# Side-chain swaps in a minibinder against a PadR domain protein

The target was the transcription regulator PadR N-terminal domain-containing protein from the DPANN group.

Target sequence: MSVKRGVELGALQTQVLWLLGKKPSHGYELMKELNAIKKTKVTQGTLYPLLAKLEAAGFVKGERKGARNKRVYSLTPKGKAVMRESCAEFVKLFSGIISDFKCTSCGCSE

Starting binder sequence: SKDAKRFIELYRKLEEGKLSVKEMREIIMLFWKLMLNILKNDEAKSMAEFFLKSMKSANDEFVKDQFEIAKSAIRQLAKKMLN

All structures and changes in binding described here were computed, not measured.

## F50Y

The first candidate, F50Y, was less likely to bind than the starting design, by the model. In the binder's third helix, Phe50 had packed against the target's Gln15, Trp18, Leu19 and Ile37. Tyrosine lost Gln15, and several neighbouring contacts rearranged. Its added hydroxyl may have fitted poorly in this largely nonpolar site.

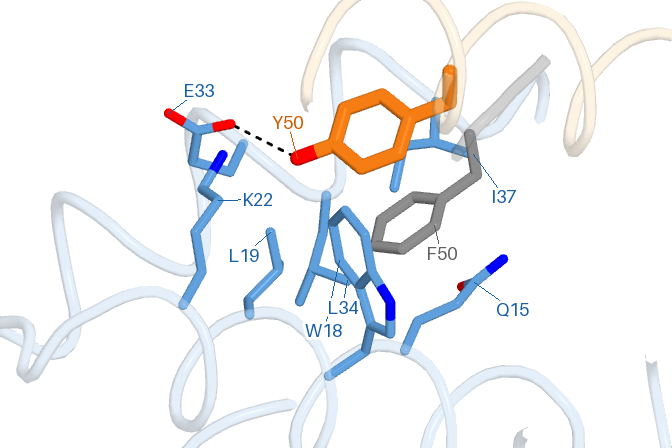
F50Y beside target Gln15, Trp18, Leu19 and Ile37, with the old side chain gray, the new one orange and target residues blue. These views use one predicted model apiece and draw its polar contacts as dashes; the text follows the consensus of the predictions, so the two can differ.

## I69E

The model also gave I69E a lower chance of binding. From the binder's fourth helix, Ile69 had rested on target Arg84, Cys87 and Ala88, whereas glutamate only grazed Arg84 and Val91. No salt bridge to the arginine appeared, so the swap probably gave up hydrophobic packing for little return.

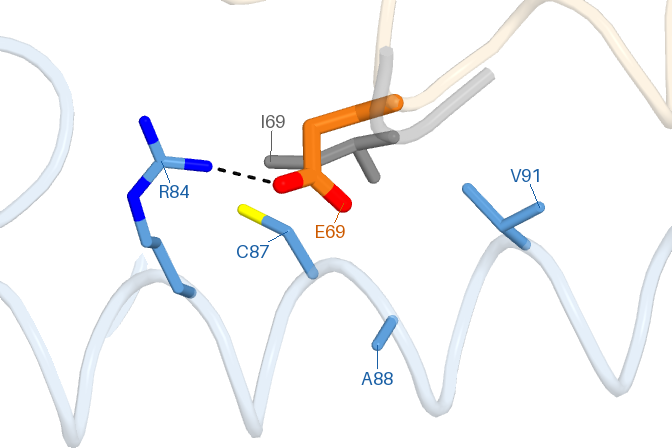
I69E with target Arg84, Cys87, Ala88 and Val91.

## W32E

With W32E, the binder became far more likely to bind, by the model, and this candidate became the current lead. Trp32, in the second helix, had lain against target Phe94, which glutamate scarcely reached. Binder Phe31 now packed on Phe94, while binder Ile38 met target Ile97 and binder Ser46 hydrogen-bonded to target Gln15. Some contacts with target Trp18 and Lys22 lapsed. Removing the bulky indole may have let the helix settle better against the target.

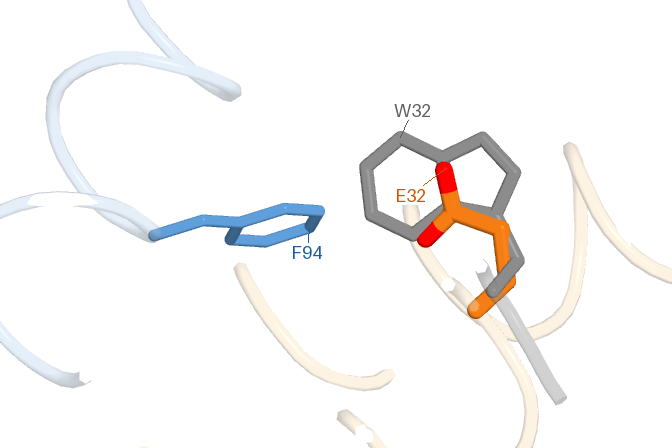
W32E with target Phe94.

## K18E

K18E left the predicted chance of binding about the same and was not kept. Neither lysine nor glutamate at this binder loop position held a steady contact with the target, which probably explains why reversing the charge mattered so little.

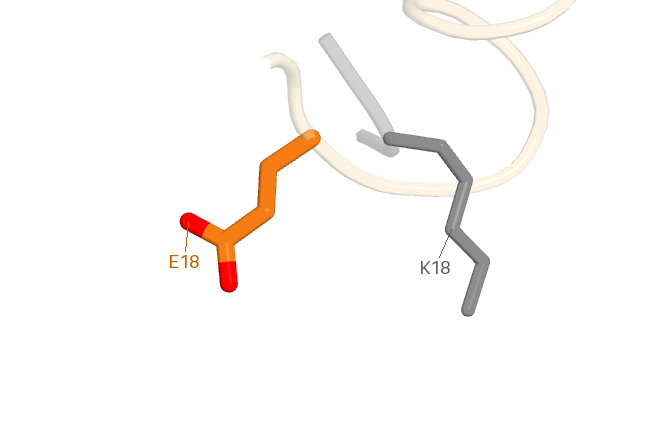
K18E, with no target residue near enough to draw.

## A73F

The A73F candidate was far less likely to bind than the current lead, by the model. Ala73, in the binder's fourth helix, had sat just within reach of target Val91, Ser95 and Ile98. With phenylalanine, the complex could not be modelled reliably, so its contacts were unknown. The space may simply have been too tight for a ring.

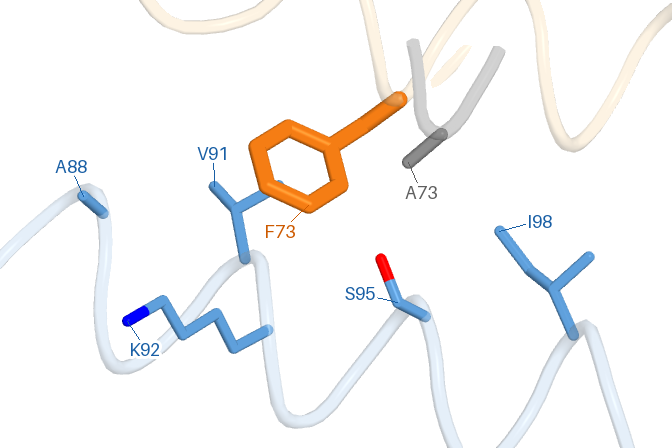
A73F with target Ala88, Val91, Lys92, Ser95 and Ile98.

## F31V

F31V sharply reduced the modelled likelihood of binding. Phe31 had extended from the binder's second helix to target Phe94 and Ile98, but valine made no lasting contact. Binder Ser46 also lost its hydrogen bonds to target Gln15 and Lys38, and gains elsewhere did not compensate. Valine was apparently too short to cover this hydrophobic patch.

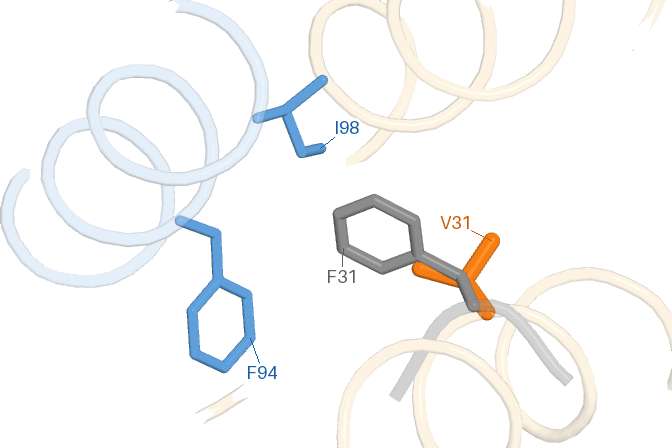
F31V with target Phe94 and Ile98.

## E49Y

By the model, E49Y was about as likely to bind as the current lead, which stayed in place. Glu49, in the binder's third helix, had formed a salt bridge with target Lys39. Tyrosine instead packed against Lys39 and Ile37, while binder Lys53 lost its hydrogen bond to the target backbone. The added packing may have offset the lost polar contacts.

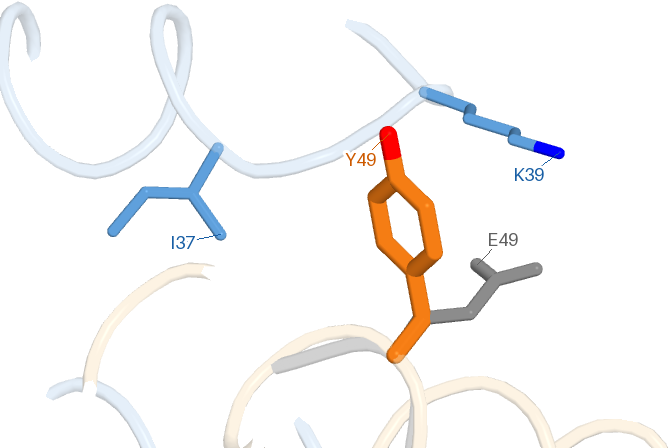
E49Y with target Ile37 and Lys39.

## F50I

Binding became far less likely with F50I, according to the model. Isoleucine kept the contacts with target Gln15, Leu19 and Ile37 but lost Trp18, which binder Met47 now touched. Binder Phe51 also parted from target Cys87. Together with the tyrosine result, this suggested that the site favored a ring that was both large and wholly nonpolar.

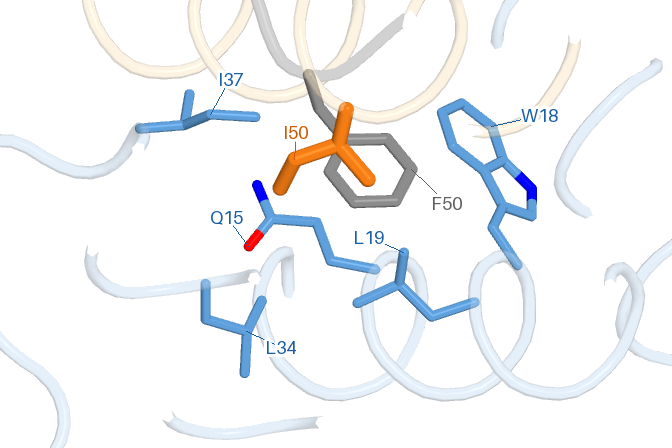
F50I with target Gln15, Trp18, Leu19, Leu34 and Ile37.

## N37Q

N37Q made no appreciable difference to the predicted chance of binding and was set aside. Asn37, in the binder's second helix, had no stable partner on the target. The longer glutamine only brushed Glu110 at the target's C-terminus, probably too lightly to matter.

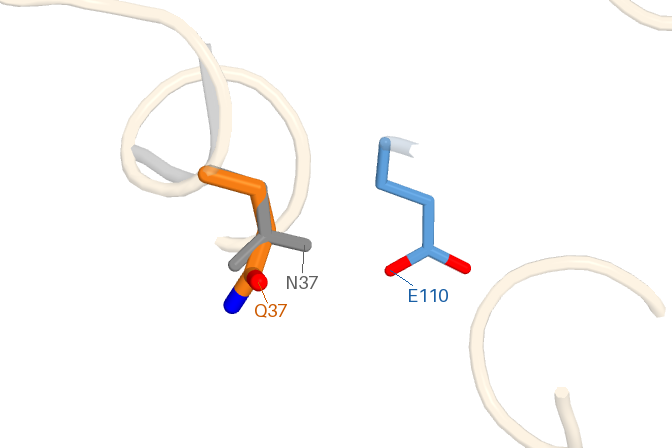
N37Q with target Glu110.

## L39M

The model rated L39M less likely to bind. At this binder loop position, leucine and methionine both packed against target Phe94 and Ile97, and binder Met35 even gained a contact with Ile97. The contacts therefore did not explain the decline.

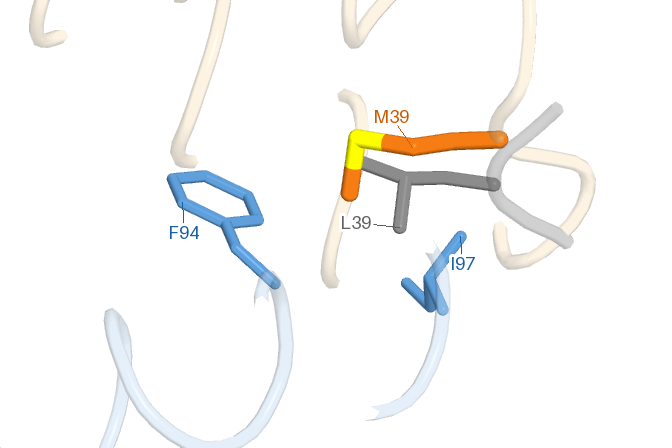
L39M with target Phe94 and Ile97.

## A48P

A48P lowered the computed likelihood of binding. Proline touched target Phe94 as alanine had, but binder Leu39 lost Phe94 and binder Ile38 lost target Ile97. Proline cannot donate a backbone hydrogen bond, so it may have distorted the binder's third helix and displaced the preceding loop.

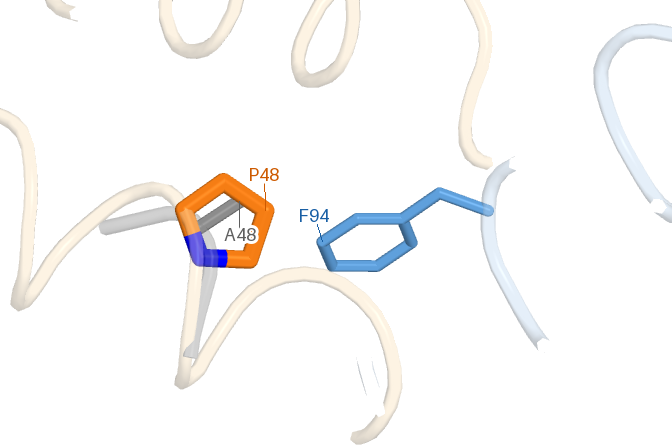
A48P with target Phe94.

## K53M

With K53M, the modelled prospect of binding hardly moved, and the current lead was retained. Lys53, in the binder's third helix, had packed on target Ile37 and hydrogen-bonded to its backbone. Methionine preserved only the packing, and binder Glu43 gained a contact with target Ala11. The hydrogen bond thus seemed dispensable.

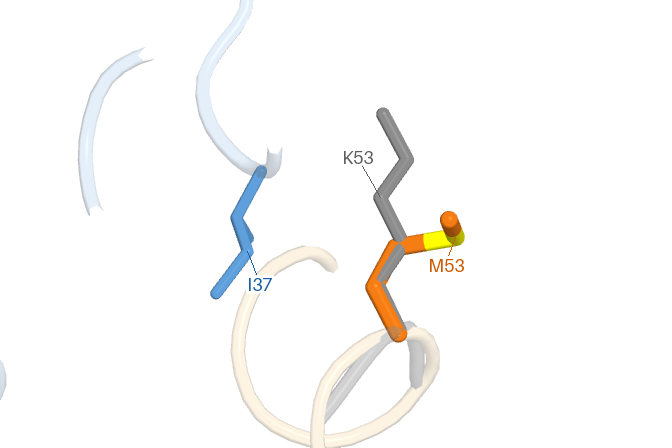
K53M with target Ile37.

## A4K

A4K made the binder more likely to bind, by the model, and W32E/A4K became the current lead. Ala4, in the first helix, had only skimmed target Gly107, and lysine had no steady target contact. A salt bridge appeared elsewhere, between binder Glu61 and target Lys80. Any benefit was probably indirect, since the lysine's own contacts could not account for it.

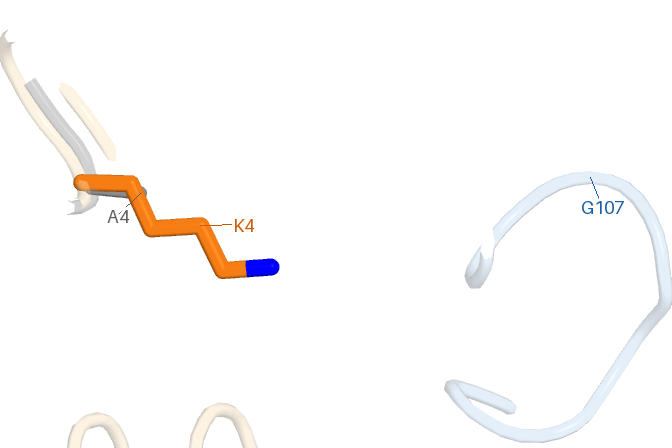
A4K with target Gly107.

## A44M

The model judged A44M about as likely to bind as the new lead, and it was not carried forward. Ala44, in the binder's third helix, had lightly touched target Phe90, Leu93 and Phe94. Methionine packed against Leu93, Phe94 and Ile97. There was evidently room for a longer side chain, but filling it brought no predicted gain.

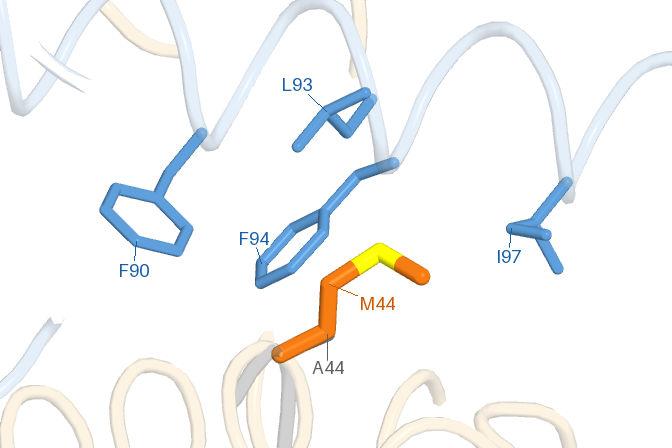
A44M with target Phe90, Leu93, Phe94 and Ile97.

## A73V

A73V left the binder less likely to bind, by the model. Valine pressed against target Val91, Phe94 and Ser95, where alanine had made only light contact with the helix. However, binder Ala48 lost target Phe94, binder Ile69 lost target Val91, and the salt bridge from binder Glu61 disappeared. As with phenylalanine, extra bulk here may have wedged the surfaces apart.

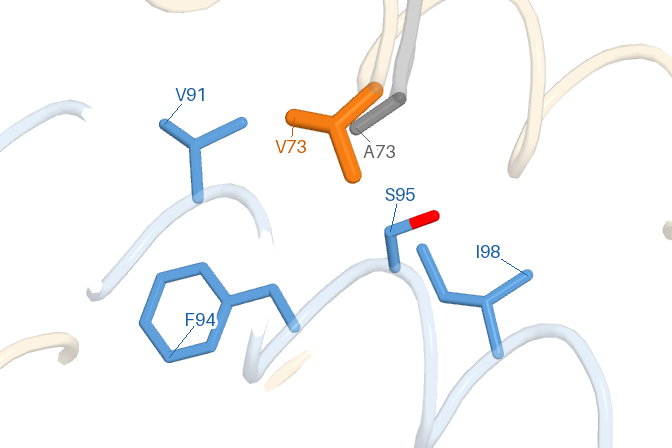
A73V with target Val91, Phe94, Ser95 and Ile98.

## Q66L

For Q66L, the model found binding far less likely. Gln66, in the binder's fourth helix, had loosely touched target Trp18, Cys87 and Val91, whereas leucine packed on Trp18 alone. These contacts did not readily explain so large a drop. Glutamine had hydrogen-bonded to Trp18 in the starting design, so its polar amide may have suited the site better.

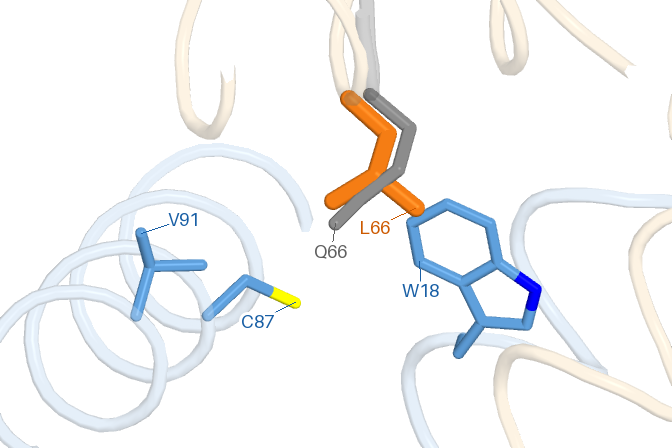
Q66L with target Trp18, Cys87 and Val91.

## The W32E/A4K design

The best design overall was W32E/A4K, which was far more likely to bind than the starting design, by the model. Its interface was predicted with confidence.

Final binder sequence: SKDKKRFIELYRKLEEGKLSVKEMREIIMLFEKLMLNILKNDEAKSMAEFFLKSMKSANDEFVKDQFEIAKSAIRQLAKKMLN

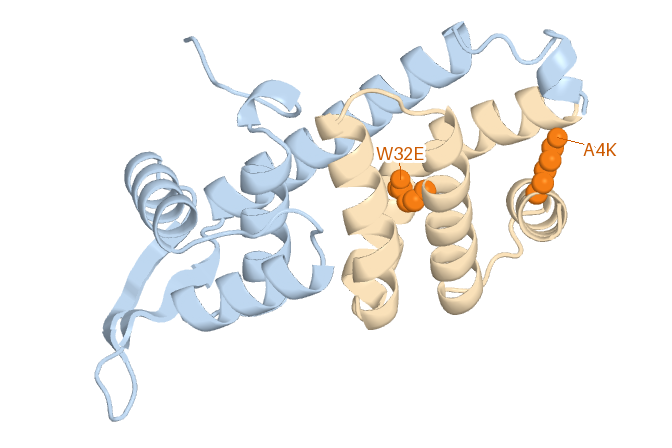
The whole final complex, with the target pale blue, the binder pale orange and the side chains changed by W32E/A4K as orange spheres.

## What the target wanted from a binder

The predictions favored hydrophobic cover on two target surfaces. Around target Trp18, binder Phe50 outperformed both tyrosine and isoleucine, and was accompanied by Met47, Phe51, Met55 and Phe62. Around target Phe94, Ile97 and Ile98, the favored binder residues were a large Phe31 and leucine rather than methionine at 39, with Met35 alongside. Binder position 69 preferred isoleucine to glutamate against the target helix bearing Cys87.

Polar contacts bordered these surfaces. Binder Ser46 bonded to target Gln15 and Lys38, binder Gln76 to target Ser95, and binder Glu61 and Asp65 to target Lys80 and Arg84, respectively, although none of these positions was swapped. Binder positions 18, 37, 44, 49 and 53 tolerated the alternatives tried.

Added bulk or hydrophobicity was no general route to better predicted binding. In the binder, the model favored glutamate over tryptophan at 32, lysine over alanine at 4, and a small alanine at 73. It disfavored proline within the helix at 48, leucine in place of Gln66, and smaller side chains in place of Phe31 or Phe50.